# Lecture Notes: A Nanobody on a Cupin-Region Surface

An arginine in a loop gives this surface its most distinctive feature: a positive charge beside a stretch of histidine and proline, with a greasier, mostly helical patch further along. The target is the cupin region of a protein from unclassified Synechococcus, and the binder is a nanobody. No binding was measured for these notes: the structures and the outcomes are all computed.

Target sequence: MAHLKLTKRAARLIRPEERSEALHLAGVDITPLVSTDQSADYEFGVISGQEGHGPPPHSHPWDETYFVLRGEVVFGVGRDEQAFTQGALVHVPAGERHWFRFDQPGETVVVTGGHRAFAMFKGLADVPDGSPAEDYLAVALRYGEEDRRDG

Starting nanobody sequence: QVQLQESGGGLVQAGGSLRLSCTASGRIYDDTYMGWFRQAPGKEREFVATVNYDGSKIDYADSVKGRFTISRDNAKNTVYLQMNSLKPEDTAVYYCAAFGLYPEYGLVYGFYWGQGTQVTVSS

A model of the two together, with the target as the first chain:
């Protein structure tokens, strides 16, 4: 008698026209393709943007790896600022302060490690414009990245 | 990269006062907010107060307005919570937090927590 339930996340075979709706956050569109309901180890998505758009300097406790698909994207990491086009890879280690901005309309893959980043991004995107700071903080707390310490 | 250490908790009678302190170590940027949250037994962690870097934007939970005052000393990388007119319902573990917030981008980042300090208000 098999008592072990083997639950697997379903495979995803997605054509571009079958992608989920993009989230608009930090001046860009983020399209989740593989999220934590499909993968225990990473999230995979696409970021697209118009000229002049991108997030300001920020950091988070997870790694992010970008792979430029088209257009031109300027990345800032520390004091380094460089423009990248199709085929370039930018890896941002956890905790590293960074920003990016599209210099030409474009698209990049984004991969994040082991966190519920897309769920948090959806929550943040759903907060109405002009909301008080505590509404954004409530989303971050729900999807918070820092574990409670033993003390 | 930011570590937070709270102090000043303890046992106090209803109507009394306490002052919590939280000192940050590591790099603090001028776009960083600091604040206090609390968690009572069996409840979710809830917002208490926040202050931005230059002190120009301060927010309080409705339940503490008029009784609690948040302040910040950037030279010491320290945030304070002066708690007056304490009530038994203020009993909780109080957590210091530091985070970045860009409202025009809808972006919250770098959320760091202290270990917490117990505040107990007896009736």
């Amino acid at each position: 008698m098999a008592h072990l339930k083997l639950t697997k996340r379903a495979a995803r075979l997605i054509r571009p026209e079958e992608r989920s709706e993009a989230l608009h956050l930090a001046g860009v569109d983020i399209t989740p393709l593989v999220s934590t309901d499909q993968s225990a180890d990473y999230e995979f998505g696409v970021i697209s943007g118009q000229e002049g758009h991108g997030p300001p300097p920020h950091s988070h406790p997870w790694d992010e790896t970008y792979f430029v698909l088209r257009g031109e994207v300027v990345f800032g990491v520390g004091r380094d600022e460089q423009a990248f086009t199709q085929g370039a890879l930018v890896h941002v280690p956890a905790g590293e302060r960074h920003w990016f901005r599209f210099d030409q309309p474009g698209e990049t893959v984004v991969v994040t490690g082991g966190h519920r980043a897309f769920a948090m991004f959806k929550g943040l995107a759903d907060v109405p414009d002009g909301s008080p700071a505590e509404d954004y903080l409530a989303v971050a707390l729900r999807y918070g990245e820092e574990d409670r310490r033993d003390g | 990269q930011v570590q937070l250490q709270e102090s000043g908790g303890g046992l106090v009678q209803a109507g009394g006062s306490l002052r919590l302190s939280c000192t940050a170590s590591g790099r603090i940027y001028d776009d960083t907010y600091m604040g206090w949250f609390r968690q009572a037994p069996g409840k979710e962690r809830e917002f208490v107060a926040t202050v931005n870097y230059d002190g120009s934007k301060i927010d309080y939970a409705d339940s503490v307005k008029g009784r609690f005052t948040i302040s910040r000393d950037n030279a010491k990388n320290t945030v304070y919570l002066q708690m007056n007119s304490l009530k038994p319902e203020d009993t909780a573990v109080y957590y210091c937090a530091a985070f970045g917030l860009y409202p025009e981008y809808g972006l919250v980042y770098g959320f760091y927590w202290g270990q917490g300090t117990q505040v107990t208000v007896s009736s």

Residues are numbered sequentially along each chain as shown, not by an antibody scheme.

The arginine is the target's R97. In the starting model, the binder's D31 (CDR1) forms a salt bridge with it and Y29 lies against it. The long CDR3 does most of the remaining work. Y102, Y105 and L107 contact the target's P56, Y109 sits on H58 and S59, and V108 and F111 reach the helical patch around Y136, L137 and A140. Each round below changes the working design, meaning the best design so far.

## 1. G106D

Position 106 is in CDR3. Its glycine, with no side chain, makes only marginal contact with the target's L25, L124 and Y136. The mutation puts a small, negatively charged side chain there.

The result is a predicted gain, and G106D enters the working design. D106 now rests against L25, L124 and Y136, and nearby Y109 picks up a hydrogen bond to R97. A likely reason is simply that a side chain fills space the glycine left open.

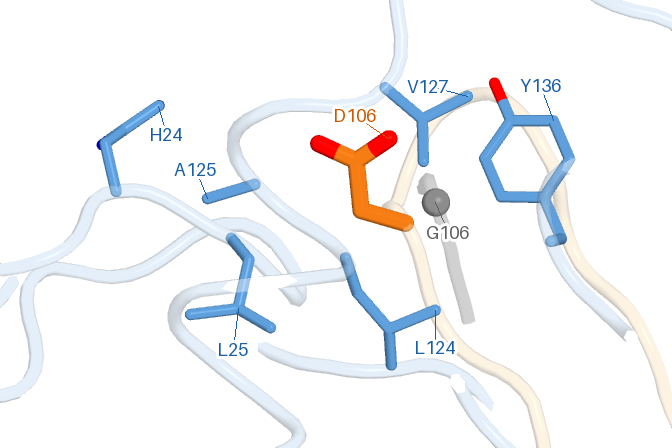
G106D, with the old residue in gray, the new one in orange and the target's L25, L124 and Y136 among the residues in blue. Throughout, dashed lines are the polar contacts of just the one model drawn; only those that persist from model to model count as bonds in the text.

## 2. N52S

N52 lies in CDR2 and has no steady contact with the target. The mutation exchanges one small polar residue for another.

Computed binding stays about level, so the working design keeps N52. S52 touches nothing on the target either, which probably explains the flat result.

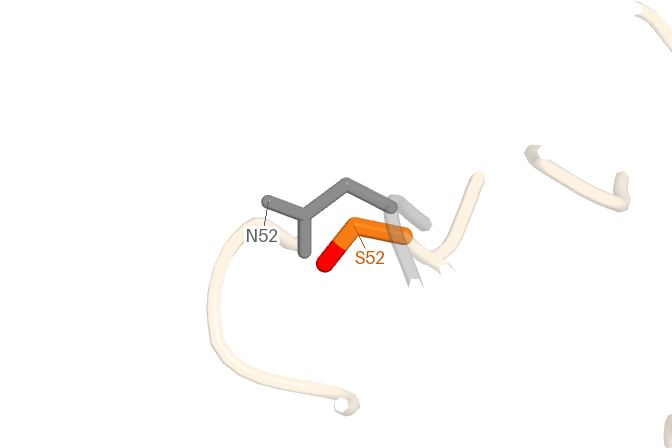
N52S in CDR2, where no target residue is close enough to be drawn.

## 3. I58T/L101F

Two mutations arrive together. I58, in CDR2, has no steady target contact. L101, in CDR3, sits against the target's A133 and Y136, and phenylalanine would cover the same place with an aromatic ring.

Again there is no real change in predicted binding, and neither mutation is kept. F101 holds both A133 and Y136, and Y102 adds P57, while D106 loses L25 and P103 loses Y136. These gains and losses may offset each other, though the pair cannot be separated here.

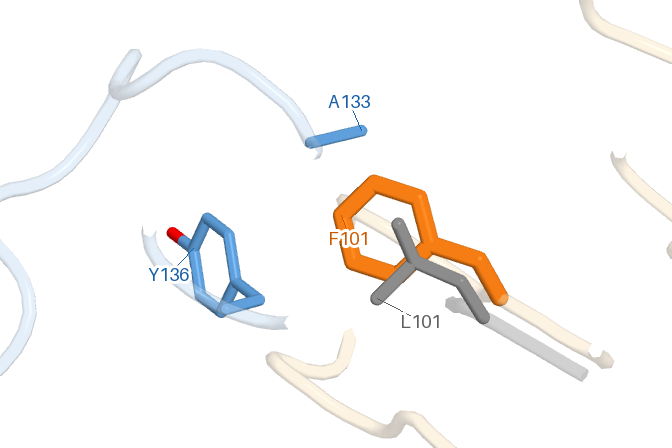
L101F beside the target's A133 and Y136.

## 4. Y109H

Y109 sits near the tip of CDR3, against the target's H58 and S59, with a hydrogen bond to R97. Histidine is smaller, and it can carry a positive charge.

This single mutation brings a large predicted loss, and Y109 stays. The model does not settle on a reliable placement for the variant, so there are no new contacts to interpret. One plausible inference is that histidine is a poor neighbor for a surface already holding H58 and R97.

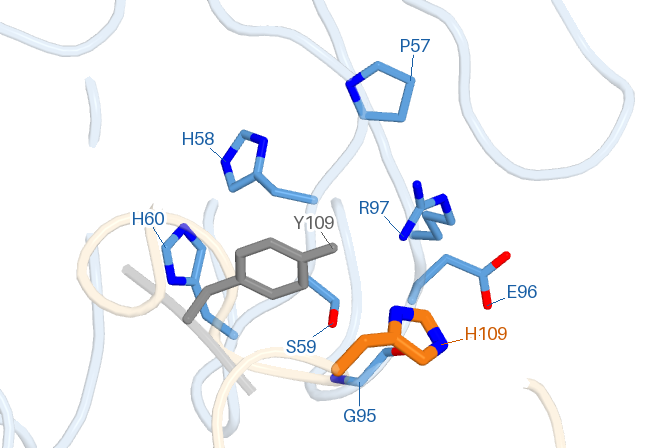
Y109H laid onto the earlier design's pose, near the target's H58, S59 and R97.

## 5. N52S/L101F/D106G

This round combines two mutations already seen with a reversal: D106, which touches L25, L124 and Y136, returns to glycine. N52 still has no target contact, and L101 still covers A133 and Y136.

Computed binding goes up, and the working design now carries S52, F101 and G106. F101 keeps A133 and Y136, and Y102 gains P57, but G106 gives up most of its contact and P103 loses Y136. The contacts alone do not explain the gain. N52S made no difference by itself, but nothing here separates L101F from D106G.

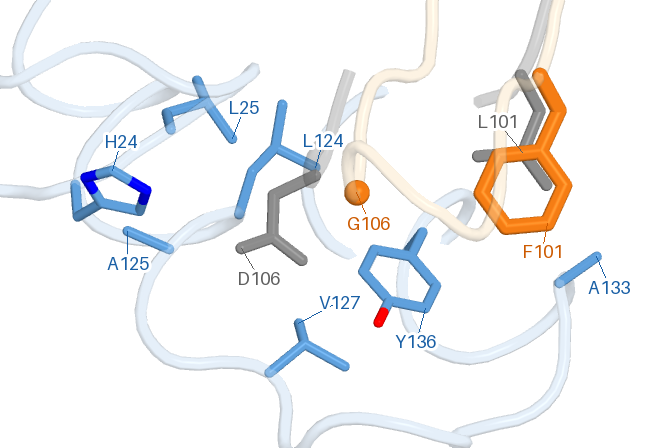
D106G and L101F, with the target's L25, L124, A133 and Y136 among the residues drawn.

## 6. Y33L/P103I/F111Y

Y33, in CDR1, lies on the target's A133. P103 only grazes Y136. F111, at the end of CDR3, sits between L137 and L141 in the greasy patch, and tyrosine would add a polar hydroxyl there.

A large predicted loss follows, and all three mutations are dropped. L33 has no steady contact, I103 does little, and Y111 leaves L137 and L141 for P61 and M120. The hydroxyl may suit the greasy patch poorly, but the three effects cannot be told apart.

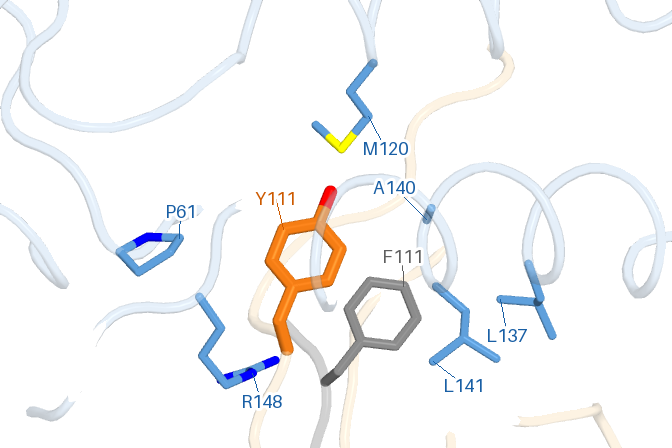
F111Y near the target's P61, M120, L137 and L141.

## 7. Y105G/Y109E

Y105 forms a backbone-to-backbone hydrogen bond with the target's A26 and lays its side chain on A26 and P56. Y109 covers H58 and S59 and bonds to R97. The mutations strip the first side chain and give the second a negative charge.

Predicted binding falls a long way, and the working design is unchanged. The whole pose shifts. G105 keeps only the backbone bond, while E109 contacts H58, H60 and W62 and comes close to E64. Like charges repel, so E64 is a probable part of the problem, alongside the lost tyrosine at 105.

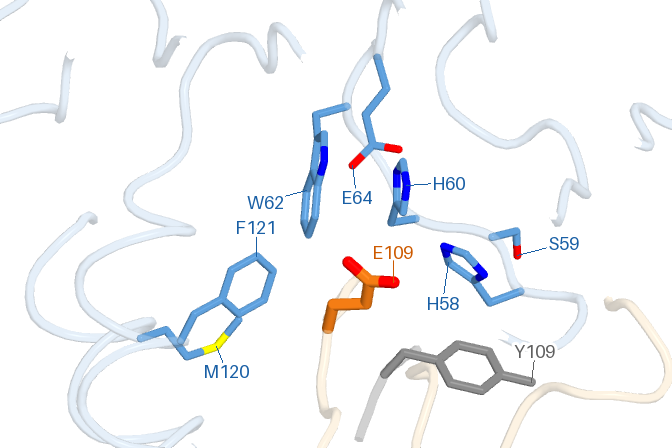
Y109E near the target's H58, H60, W62 and E64.

## 8. Y33F/L107V

Y33 rests on A133, and L107, in CDR3, on P56 and H58. Both mutations are conservative: one removes a hydroxyl, the other shortens a greasy side chain.

Even so, the computed result is a large loss, and neither is carried forward. The pose moves, F33 loses steady contact, and V107 lands on L25 and A26 instead of P56 and H58. Valine may be too short to hold the leucine's place, but Y33F could share the blame.

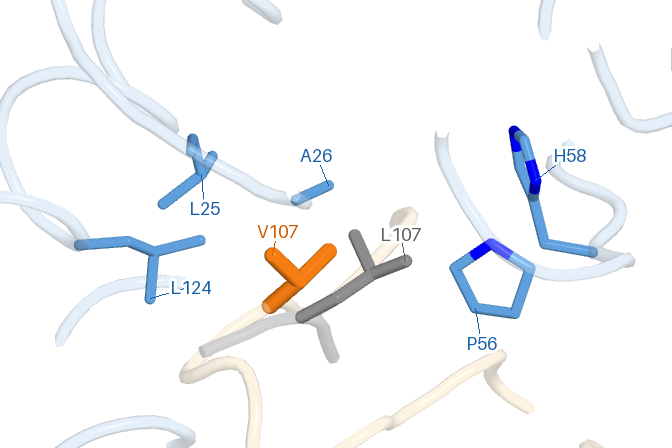
L107V near the target's L25, A26, P56 and H58.

## 9. F101W/G106L/F111L

F101 covers A133 and Y136, G106 barely meets its neighbors, and F111 lies on L137 and L141. The mutations enlarge the first ring, give 106 a greasy side chain and take the ring from 111.

Computed binding goes down, and the working design stands. W101 keeps its two partners and L106 reaches L25 and Y136, yet L111 is left with only A140. Losing the ring at 111 is a reasonable suspect, not a proven one.

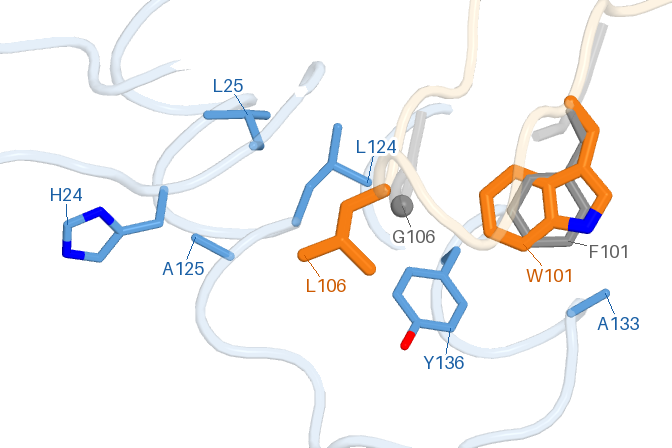
G106L and F101W, with the target's L25, A133 and Y136 among the residues drawn.

## 10. D59W/Y102L

D59, in CDR2, is at the edge of P132 and A133. Y102 lies on the target's P56 and P57, and its side chain bonds to the backbone of P57. Leucine cannot make that bond.

The pair costs a great deal of predicted binding and is rejected. W59 now covers A133, but L102 keeps only P56, and L107 lets go of P56 and H58. The missing polar group at 102 probably matters, although D59W is not cleared.

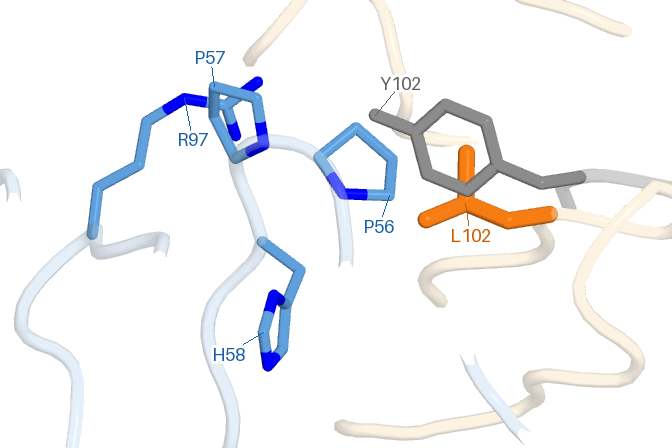
Y102L near the target's P56 and P57.

## 11. D59L/Y109N/F111I

Three contact positions change at once: D59 at the edge of P132 and A133, Y109 on H58 and S59 with its bond to R97, and F111 on L137 and L141.

Another large predicted loss results, and nothing is kept. The pose shifts; L59 meets E134, N109 retains only H58, and I111 only A140. Smaller side chains at 109 and 111 plausibly leave surface uncovered, but the shares are unknown.

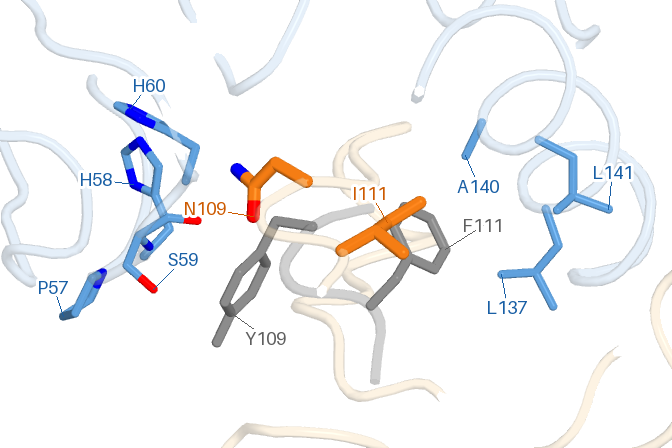
Y109N and F111I, with the target's H58, S59, L137 and L141 among the residues drawn.

## 12. Y105F

Y105 bonds to A26 through its backbone and rests its ring on A26 and P56. This lone mutation removes only the hydroxyl.

Predicted binding is essentially unchanged, so Y105 remains. F105 keeps the backbone bond and both contacts. The ring seems to be enough here, with the hydroxyl adding little.

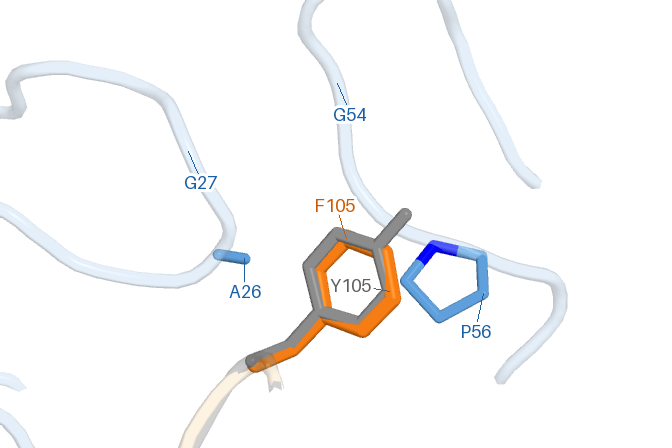
Y105F beside the target's A26 and P56.

## 13. V108W

V108 is a compact side chain against the target's Y136 and A140. Tryptophan is far larger.

Taken alone, the mutation produces a large predicted loss, and V108 stays. Oddly, W108 touches more: M120, L124, V139 and A140, plus a bond to the backbone of Y136. But F111 loses L141, which suggests that the bulk disturbs its neighbors.

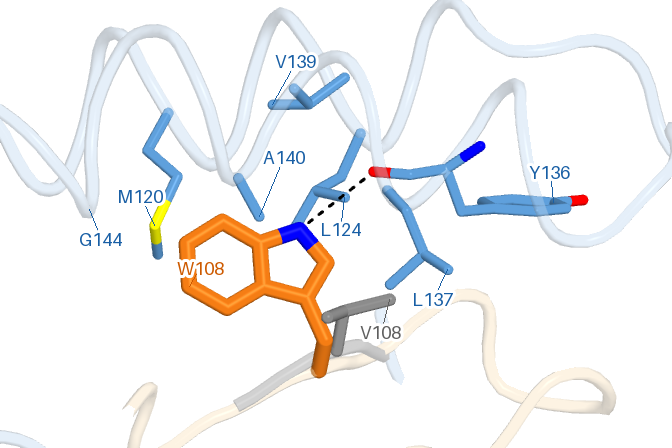
V108W among the target's M120, L124, Y136 and A140.

## 14. F101L

F101 lies on A133 and Y136. Here it alone returns to leucine, with S52 and G106 in place.

Computed binding drops heavily, and F101 is retained. L101 only grazes A133 and Y136, and F111 loses L141. In this setting the larger aromatic ring appears to cover the two target residues better.

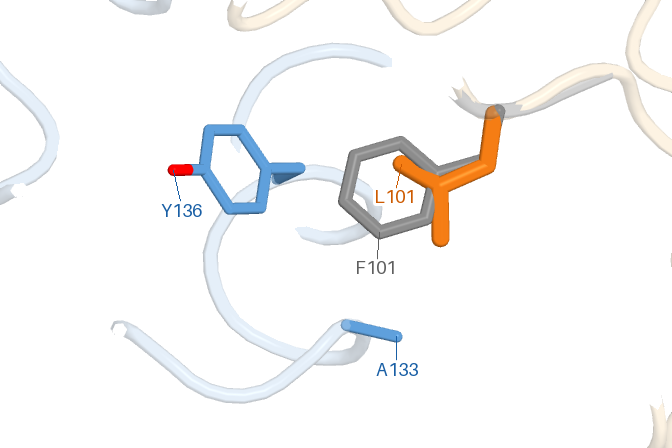
F101L beside the target's A133 and Y136.

## 15. Y29Q/Y109S

Y29, in CDR1, lies on R97. Y109 covers H58 and S59 and bonds to R97. Both tyrosines give way to polar residues without rings.

The outcome is a predicted loss, and both tyrosines remain. Q29 still touches R97, but S109 keeps only H58, losing S59 and the bond to R97. That points toward the small serine as the weaker replacement, without settling it.

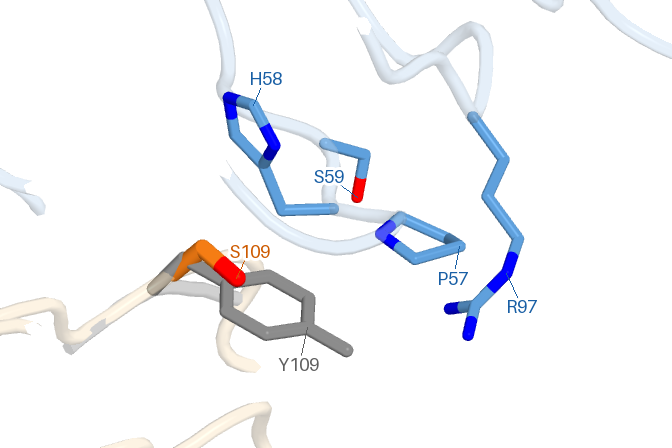
Y109S near the target's H58, S59 and R97.

## 16. F99I/G106R

F99, in CDR3, rests on the target's L137. G106 still makes little contact, and arginine would bring length and a positive charge.

Predicted binding rises, and both mutations join the working design. I99 keeps L137. R106 forms a salt bridge with D129, bonds to Y136 and to the backbones of L124 and V127, and lies against Y136. Opposite charges attract, so R106 is the likelier contributor, though F99I was not tested apart.

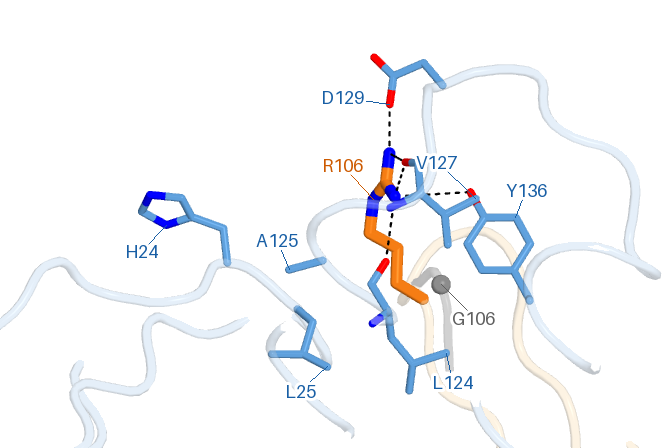
G106R among the target's L124, V127, D129 and Y136.

## 17. D31Q/Y105L

D31 holds the salt bridge with R97. Y105 keeps its backbone bond to A26 and now spreads over A26, G27, P55 and P56. The mutations remove a charge and a ring.

Computed binding takes a large fall, and neither is accepted. Q31 has no steady contact, L105 keeps the backbone bond but loses G27 and P55, and Y109 drops its bond to R97. Losing the negative charge opposite R97 is a probable cause, with the missing ring a possible second.

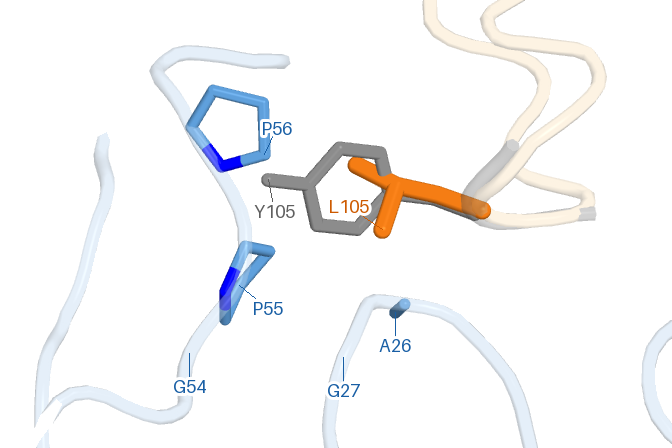
Y105L beside the target's A26, G27, P55 and P56.

## The final design

The best design is the one carrying N52S, F99I, L101F and G106R relative to the start, a large predicted gain overall.

Final nanobody sequence: QVQLQESGGGLVQAGGSLRLSCTASGRIYDDTYMGWFRQAPGKEREFVATVSYDGSKIDYADSVKGRFTISRDNAKNTVYLQMNSLKPEDTAVYYCAAIGFYPEYRLVYGFYWGQGTQVTVSS

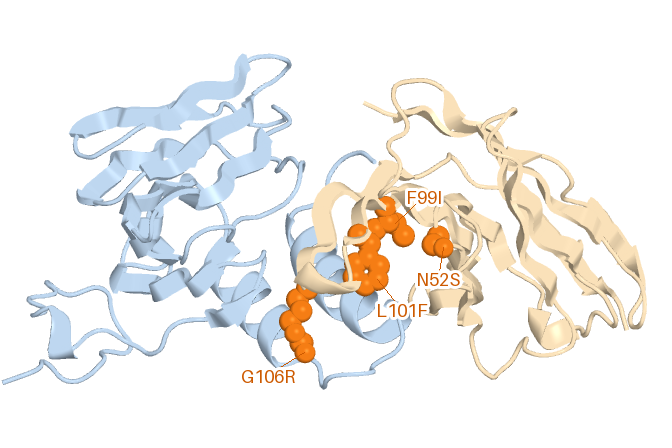
The whole final complex, with the target in pale blue, the binder in pale orange and the side chains that differ from the start as orange spheres.

## What this target wants from a binder

Around the target's R97, the predictions favor a negative charge at 31 and tyrosine at 109. Histidine at 109 fails alone; glutamate, asparagine and serine all fail in company. Along the prolines, they favor an aromatic ring at 105, where phenylalanine serves as well as tyrosine, and probably tyrosine at 102 and leucine at 107.

On the helical patch, position 101 wants phenylalanine over leucine in the later design, and 108 wants to stay compact. At 111, phenylalanine looks best, since tyrosine, leucine and isoleucine all appear in losing combinations. Position 106 depends on its surroundings: aspartate helps at first, its removal accompanies a later gain, and arginine, which can reach D129, is the final choice. Position 52 tolerates change.

The things to avoid are a negative charge near E64, oversized side chains at 108, and the loss of rings that cover the surface. More contact is not automatically better, as V108W shows. Where mutations traveled together, these remain leanings, best tested one at a time.